# Antibody recognition of an ArnR1-like winged helix-turn-helix protein

A helical leucine near the target's N-terminus offers a hydrophobic foothold just after a stretch rich in arginine and lysine. It belongs to an archaeal ArnR1-like winged helix-turn-helix domain-containing protein, paired here with an antibody Fv. All structures are computed, and each change in binding is a prediction rather than a measurement.

Target: MTRDRRSKLDLYADILEAIKEKSRKTHIVYKANLNFKRCEDYLQELKDNGLIKVKAHSPLQWDVTEKGKEFLEKYDQLRDLLPR

Starting Fv: VH: QVQLQESGPGLVKPSQTLSLSCTVSGGSVISLDHSWSWIRQYPGKGLEWIGYIMVFDLTFYNPSLKSRITISQHTSENQFSLKLNSVTVADTAVYYCARKEEFDDDPSPADIWGQGTMVTVSS VL: QSVLTQPPSASGSPGQSVTISCTGTSSDIDLLKYVSWYQHHPGKAPKLIISEVSNRQSGVPDRFSGSKSGNTASLTVSGLQAEDEAEYYCSSDDGSTHYVFGGGTKLTVL

Predicted structure:
């Protein structure tokens, strides 16, 4: 099986948890173990799907939306049923 | 052996909504590691990516088509679907569904495709 | 227009080798890092044959190989057989979340 790599869904969950802790880009990259070049793409994808919203500019900061919190609940349920 | 099969009408009138389904067999449409794509091929021309969907209704659309596209999962039927609004003759193409592995750091190719279904937009 | 450029056609006789090119539009873009090749026989599902430039997929014969040099990825089909007659597409990520496809190459086995 290909379980040695994190799925994109796992990556999104890690990003959302990192944002809840501290919403600065360098913290998010570190805590979610992201490719730095791809970080902006991931954040844009989450924003486009309504999972995060911009909290502040200068510096850019994000909040997890209610839809994002719902995503995390559904993700946790699915991981309980389909563990890695 | 995961297999994909497109289904839907082969003929659609201009201004109507094109609706297609893709049935997944030999695996589940609910997958943490995969996304489910729609791709089309114009007559005598190359391929164009339309968009894809992951679990929990996460969607990713080609910006040029975004205003007209809806991609949905239908978990109980083990299917995903495409709706393309306000079609014209320019939307005539072979439509494919495809599966893609989704890992965090590397883009991955579509590893499984359906056979395609021809859709003609004509009066 | 495609970001990845392929010749529209290629041909060879049984037993020969043919190389199909896939050229990116800019050397500053890492498009070719993740080039994949698809084989498409008309009326059938496209089949992924090579990923990440040179990684042959399970069940694909050794006579299919992929490589990259500079801004060009190449698919080489050696020992041509009649069943290799098909359309071949390269693809890659354009540095965002979208697939980019080459225009396709029709390979004819003479």
């Amino acid at each position: 099986m290909t379980r040695d790599r994190r799925s994109k869904l796992d990556l999104y969950a890690d990003i959302l948890e990192a944002i809840k802790e501290k919403s600065r880009k360098t913290h998010i990259v570190y805590k979610a173990n992201l490719n730095f070049k791809r970080c902006e793409d991931y954040l844009q994808e989450l924003k486009d799907n309504g999972l995060i919203k911009v909290k502040a500019h200068s510096p850019l900061q994000w909040d997890v939306t209610e839809k994002g919190k719902e995503f995390l609940e559904k993700y946790d349920q699915l991981r309980d049923l389909l563990p890695r | 052996q995961v297999q994909l099969q497109e289904s839907g009408p082969g003929l659609v009138k201009p201004s109507q909504t094109l609706s297609l389904s893709c049935t997944v067999s030999g695996g589940s449409v609910i997958s943490l590691d995969h996304s489910w794509s729609w791709i089309r091929q114009y007559p005598g021309k190359g391929l164009e990516w339309i968009g894809y969907i992951m679990v929990f209704d996460l969607t990713f659309y080609n910006p040029s088509l975004k205003s007209r596209i809806t991609i949905s999962q239908h978990t109980s039927e083990n299917q995903f679907s495409l709706k393309l609004n306000s079609v014209t003759v320019a939307d005539t193409a072979v439509y494919y569904c495809a599966r893609k592995e989704e890992f965090d750091d590397d883009p991955s190719p579509a590893d499984i495709w359906g056979q395609g279904t021809m859709v003609t937009v004509s009066s | 227009q495609s970001v990845l450029t392929q010749p529209p056609s290629a041909s060879g006789s049984p037993g020969q080798s043919v190389t199909i090119s896939c050229t990116g539009t800019s050397s500053d873009i890492d498009l070719l890092k993740y080039v994949s090749w698809y084989q498409h026989h008309p009326g059938k599902a496209p089949k992924l044959i090579i990923s990440e430039v040179s990684n042959r997929q399970s069940g694909v014969p050794d006579r299919f190989s992929g490589s990259k040099s500079g801004n060009t990825a190449s698919l080489t089909v050696s020992g041509l057989q009649a069943e290799d007659e098909a359309e071949y597409y390269c693809s890659s990520d354009d540095g965002s979340t979208h697939y980019v496809f080459g225009g396709g190459t029709k390979l004819t086995v003479l």

Numbering runs sequentially along each chain. Initially, that leucine, target L9, meets heavy-chain CDR-H1 and CDR-H2, while the acidic CDR-H3 lies along target R5 to K8.

## 1. Heavy-chain M54D + light-chain G95N + S96W

Heavy-chain M54 rests against target K8 and L9. Light-chain G95 and S96 graze target D41, with S96 also near target R38.

The mutant greatly underperforms the starting design in silico. No reliable binding arrangement emerges, so contacts cannot explain the loss, although a carboxylate beside target L9 is one plausible cost.

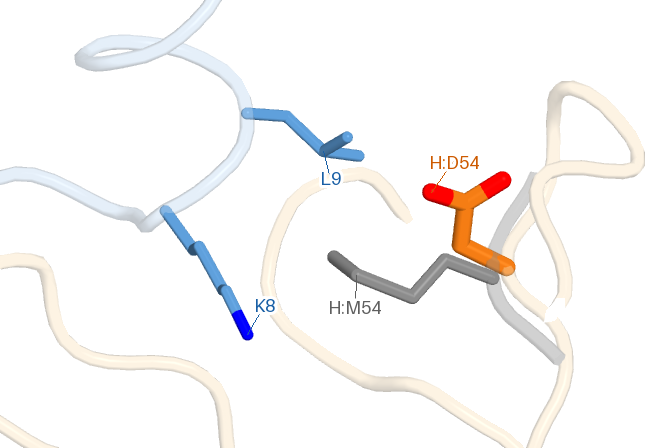
Heavy-chain M54D, with the old side chain gray, the new one orange, and target K8 and L9 blue. Each close-up shows one of several predicted models, with close polar atoms joined by dashes; the discussion ignores those that don't recur across predictions.

## 2. Heavy-chain L32N + F103S

Heavy-chain L32 nestles against target L9, L78 and R79, its backbone hydrogen-bonded to target S7. Heavy-chain F103 leans on target R5.

The predicted effect is negative, and the starting design stays. The asparagine still touches target L9 and hydrogen-bonds to S7 and D10, but leaves L78 and R79. The serine makes little contact, and heavy-chain E102 loses its backbone bond to target K8. Polar bonds apparently fail to repay the lost packing.

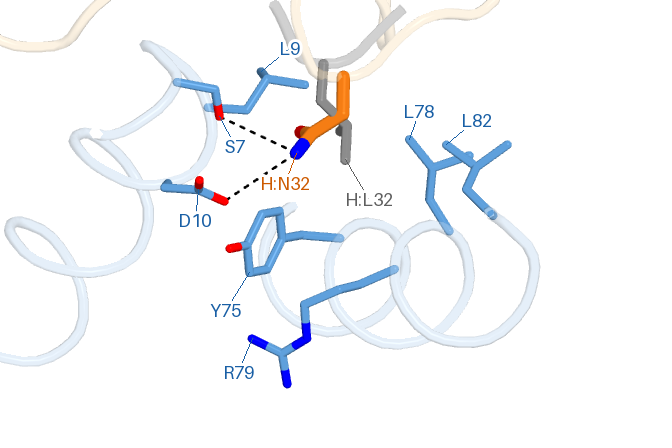
Heavy-chain L32N among target S7, L9, D10, L78 and R79.

## 3. Heavy-chain F103Y + D104E

Heavy-chain F103 lies against target R5. Heavy-chain D104 holds target R6 through a backbone hydrogen bond and a salt bridge, touches L11 and bonds to Y42.

The modelled interaction gets stronger, making this mutant the running best. The contacts with target R5, R6 and L11 persist, while heavy-chain D105 takes over hydrogen bonding to target Y42. Glutamate's extra methylene may let the loop settle better, though the tyrosine could also contribute.

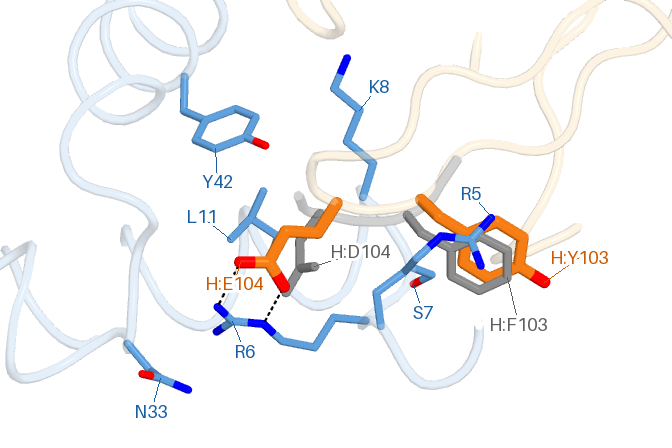
Heavy-chain F103Y + D104E with target R5, R6, L11 and Y42.

## 4. Heavy-chain Y103R + light-chain T97Q

Heavy-chain Y103 covers target R5, and light-chain T97 just reaches target E45.

Predicted binding is essentially unchanged, so neither mutation is kept. The arginine only skims target R5 to K8, whereas the glutamine settles against target D41, Y42 and E45. A loss and a gain may cancel.

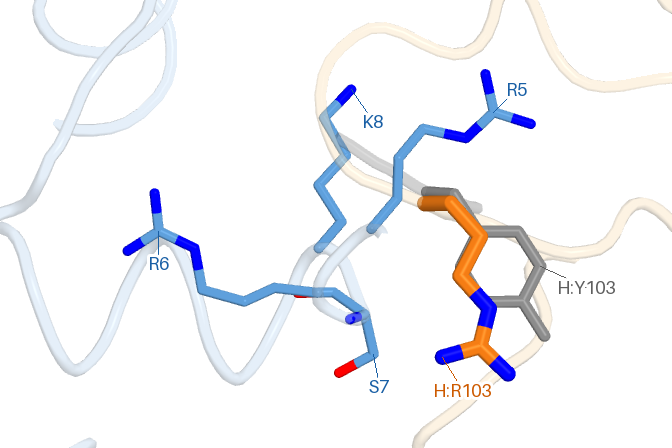
Heavy-chain Y103R beside target R5, R6, S7 and K8.

## 5. Heavy-chain E102W + D105W + light-chain K33W

Heavy-chain E102 makes a backbone hydrogen bond and a salt bridge with target K8. Heavy-chain D105 touches target N35 and bonds to Y42. Light-chain K33 has no lasting contact.

These mutations are predicted to weaken binding greatly. Heavy-chain W102 keeps the backbone bond without the salt bridge, heavy-chain W105 merely brushes target D4, and light-chain W33 remains unengaged. Removing acids from a loop that faces basic residues probably accounts for much of the loss.

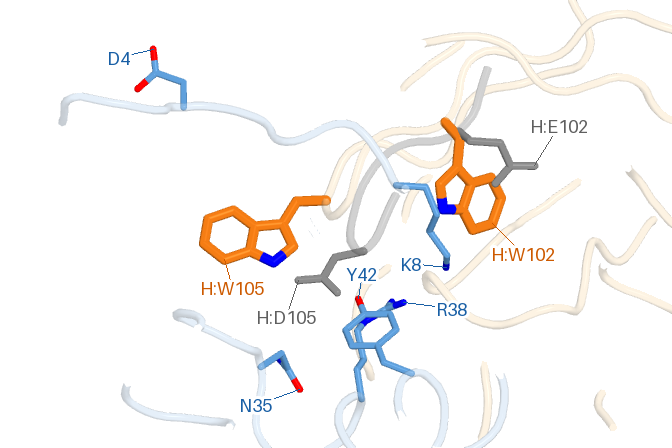
Heavy-chain E102W + D105W with target D4, K8, N35 and Y42.

## 6. Heavy-chain L32E + E104D

Heavy-chain L32 contacts target L9, L78 and R79, while heavy-chain E104 engages target R6 and L11.

The predicted effect is strongly negative. Heavy-chain E32 trades its packing for salt bridges to target R79 and R84, and heavy-chain D104 resumes its original contacts. Elsewhere, packing on target L51 and F71 and the backbone bond to K8 disappear. Charge pairing seems a poor substitute for leucine here, but the reversion to aspartate may share the cost.

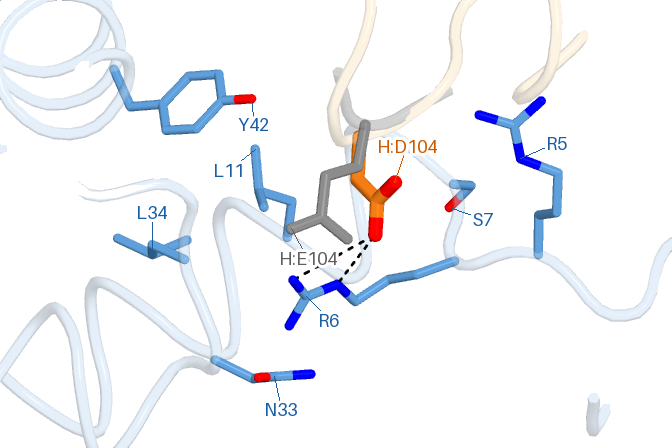
Heavy-chain E104D near target R6, L11 and Y42.

## 7. Heavy-chain L58I + K100A

Heavy-chain L58 sits among target Y12, N49, L51 and F71. Heavy-chain K100 makes no persistent target contact.

This pair outperforms the running best in silico and is carried forward. Isoleucine keeps those partners except target Y12, and the alanine remains out of contact. Target R38 gains a salt bridge from heavy-chain D105 and a backbone hydrogen bond from light-chain G95, while heavy-chain L32 reaches target Y75. Losing a positive charge may suit this basic site, or isoleucine's branching may improve the fit.

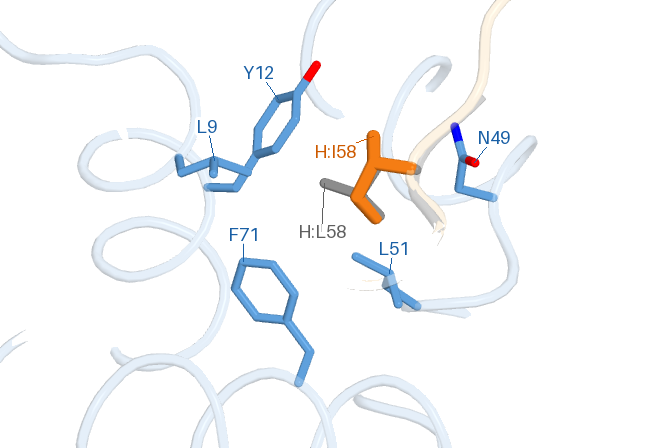
Heavy-chain L58I among target Y12, N49, L51 and F71.

## 8. Heavy-chain I58Y + light-chain S96A

Heavy-chain I58 fits against target N49, L51 and F71, and light-chain S96 lightly touches target R38.

The modelled interaction gets much weaker. Tyrosine hydrogen-bonds to target Y12 but loses F71, and the alanine has no regular partner. Packing on target Y75 and S7 also lapses, suggesting that the bulky ring shifts neighbouring loops.

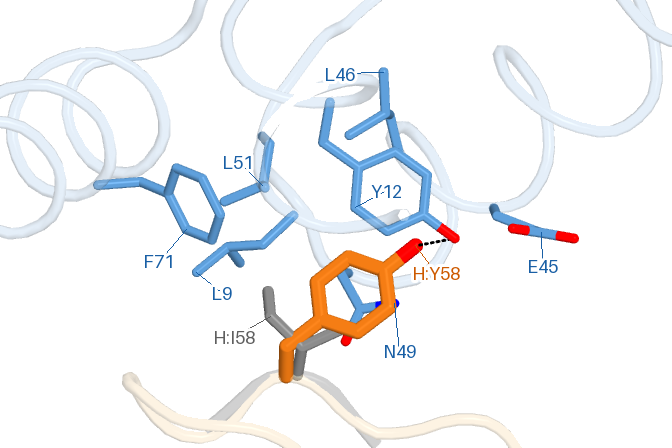
Heavy-chain I58Y with target Y12, N49, L51 and F71.

## 9. Heavy-chain F56L + D105W

Heavy-chain F56 lies across target F71, K74, Y75 and L78. Heavy-chain D105 forms salt bridges with target R3 and R38 and a hydrogen bond with Y42.

In silico, the mutant underperforms the running best. Leucine retains the phenylalanine's partners, but tryptophan exchanges the aspartate's polar network for contact with target N35. That exchange is the likelier cause, although the smaller leucine may also fit less snugly.

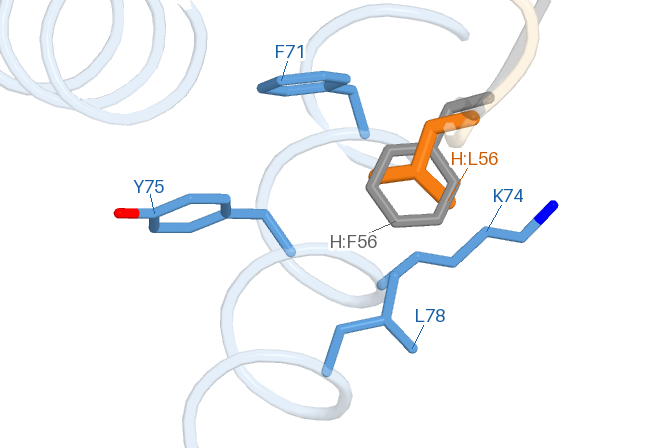
Heavy-chain F56L against target F71, K74, Y75 and L78.

## 10. Heavy-chain E104T + light-chain G95Q

Heavy-chain E104 pairs with target R6 and touches L11, while the backbone of light-chain G95 bonds to target R38.

A large weakening of binding is predicted. Threonine preserves the backbone bond and packing but cannot form the salt bridge. The glutamine only grazes target D41 and R38, and the latter also loses its bridge to heavy-chain D105. Leaving these arginines without their acidic partners is probably costly.

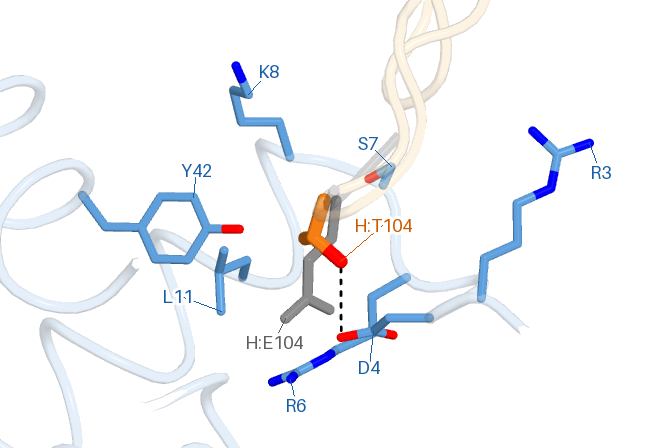
Heavy-chain E104T beside target R6, L11 and Y42.

## 11. Heavy-chain F56Y + D57Q + Y103F

Heavy-chain F56 covers target F71, K74, Y75 and L78. Heavy-chain D57 brushes target N49, and heavy-chain Y103 rests on target R5 and S7.

The predicted effect is negative and large. Heavy-chain Y56 bonds to the backbone of target K74 but leaves Y75, heavy-chain F103 loses target S7, and the glutamine stays peripheral. A hydroxyl may unsettle the ring in its hydrophobic patch, though no mutation is isolated here.

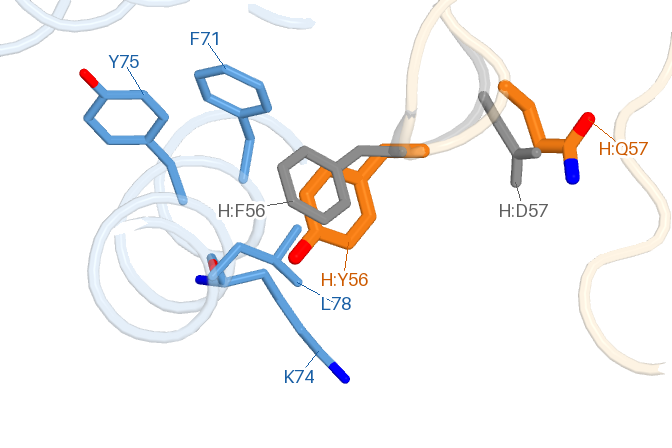
Heavy-chain F56Y + D57Q with target F71, K74, Y75 and L78.

## 12. Heavy-chain T59Y + F60Y

The backbone of heavy-chain T59 hydrogen-bonds to target N49, and heavy-chain F60 abuts target E45.

Together the mutations are predicted to weaken binding. The old contacts survive, while heavy-chain Y59 adds a hydrogen bond to the backbone of target D48 and heavy-chain Y60 bonds to target Y12. The contacts do not explain the decline.

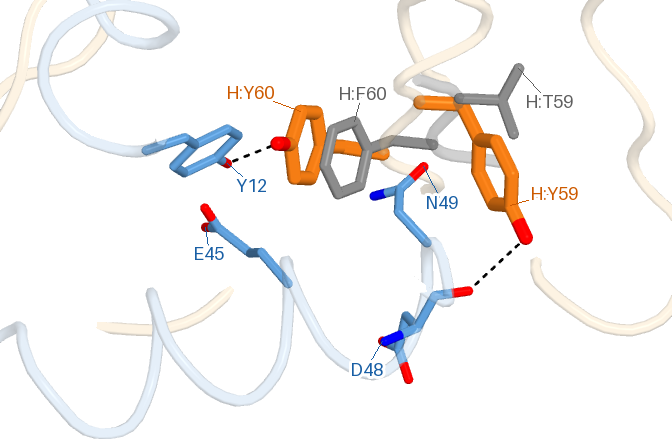
Heavy-chain T59Y + F60Y near target Y12, E45, D48 and N49.

## 13. Heavy-chain L32S + light-chain T97V

Heavy-chain L32 is now surrounded by target L9, Y75, L78, R79 and L82. Light-chain T97 touches target E45.

This mutant underperforms in silico by a wide margin. The serine hardly reaches the target leucines, and heavy-chain I30 loses target L78. Since the valine keeps target E45 and adds Y42, the vacated hydrophobic patch is the more plausible cause.

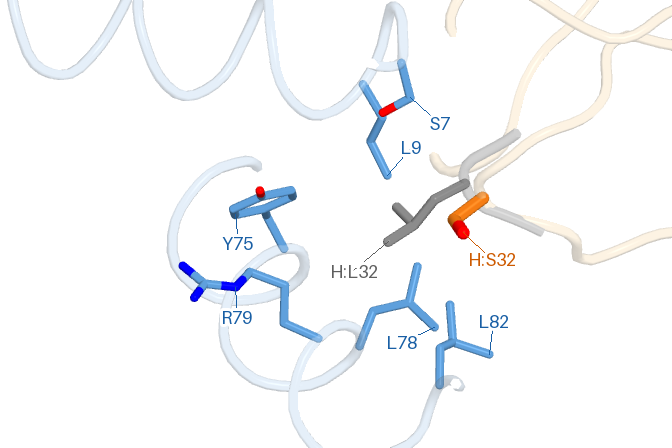
Heavy-chain L32S among target L9, Y75, L78, R79 and L82.

## 14. Heavy-chain V55L + light-chain D94W + G95N

Heavy-chain V55 touches target L9. Light-chain D94 skims target R38, to which light-chain G95 makes a backbone hydrogen bond.

The predicted effect is positive, and all three mutations join the running best. The leucine stays on target L9, neither new light-chain residue holds a steady contact, and light-chain S96 replaces T97 against target E45. Fuller hydrophobic packing or a reshaped CDR-L3 could be responsible, but the contacts leave this open.

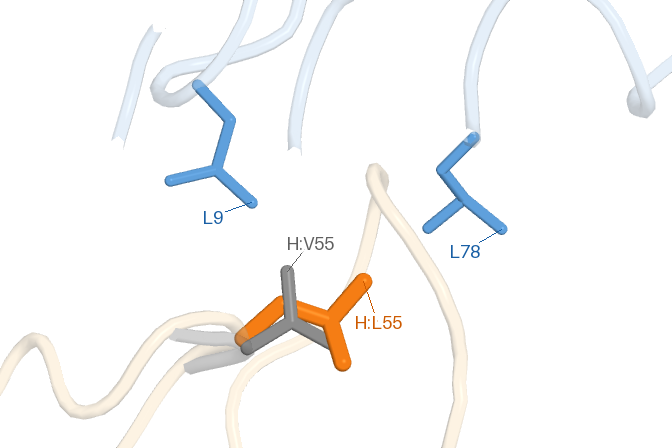
Heavy-chain V55L beside target L9 and L78.

## 15. Heavy-chain Y103T + E104K

Heavy-chain Y103 lies along target R5, R6 and S7, and heavy-chain E104 holds target R6 by backbone and side chain.

The modelled interaction gets weaker, so the running best stands. Threonine makes only glancing contact, while lysine puts a positive charge beside target R6. The backbone bond to target K8 and the salt bridge to R38 also vanish. Repulsion and lost aromatic packing probably both contribute.

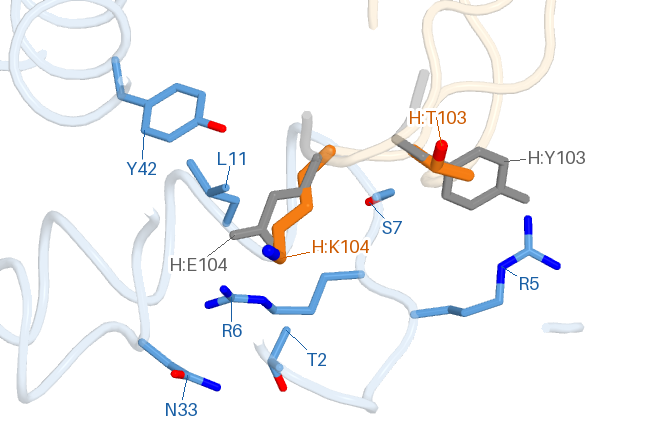
Heavy-chain Y103T + E104K with target R5, R6, S7 and L11.

## What the target asks of a binder

The best design overall is mutant 14, predicted to bind far more strongly than the starting Fv, with a confidently modelled interface. It carries heavy-chain V55L + L58I + K100A + F103Y + D104E and light-chain D94W + G95N.

Final Fv: VH: QVQLQESGPGLVKPSQTLSLSCTVSGGSVISLDHSWSWIRQYPGKGLEWIGYIMLFDITFYNPSLKSRITISQHTSENQFSLKLNSVTVADTAVYYCARAEEYEDDPSPADIWGQGTMVTVSS VL: QSVLTQPPSASGSPGQSVTISCTGTSSDIDLLKYVSWYQHHPGKAPKLIISEVSNRQSGVPDRFSGSKSGNTASLTVSGLQAEDEAEYYCSSDWNSTHYVFGGGTKLTVL

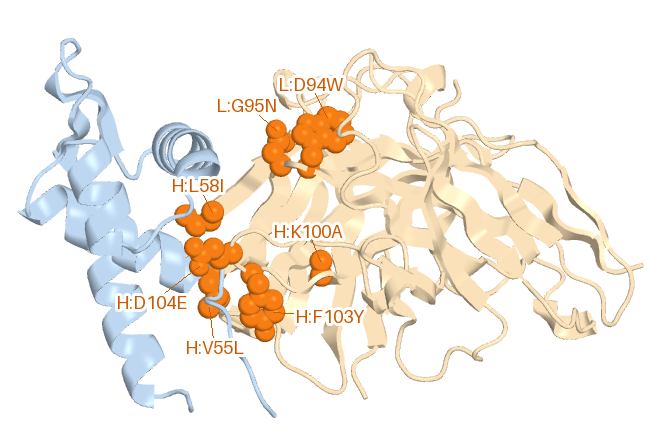
The final complex, with the target pale blue, the binder pale orange and side chains that differ from the start as orange spheres.

Because the mutations come in groups, preferences at single positions are inferences. The predictions favor a hydrophobic heavy-chain surface over target L9, L51, F71, Y75, L78 and L82: leucine at 32, methionine at 54, aliphatic side chains at 55 and 58, and phenylalanine at 56.

They also favor an acidic CDR-H3. Heavy-chain E101 and D106 pair with target R5, heavy-chain E104 with target R6, and heavy-chain D105 with target R38 and Y42. Backbone hydrogen bonds to target R6 and K8 align this loop, with the ring of heavy-chain Y103 alongside. The light chain contributes little direct contact, chiefly at target E45.

The predictions disfavor polar or charged replacements in the hydrophobic patch, a bulky ring at heavy-chain 58, and loss of the CDR-H3 acids. Added hydrogen bonds alone are no sign of improvement, especially when existing packing is given up to make them.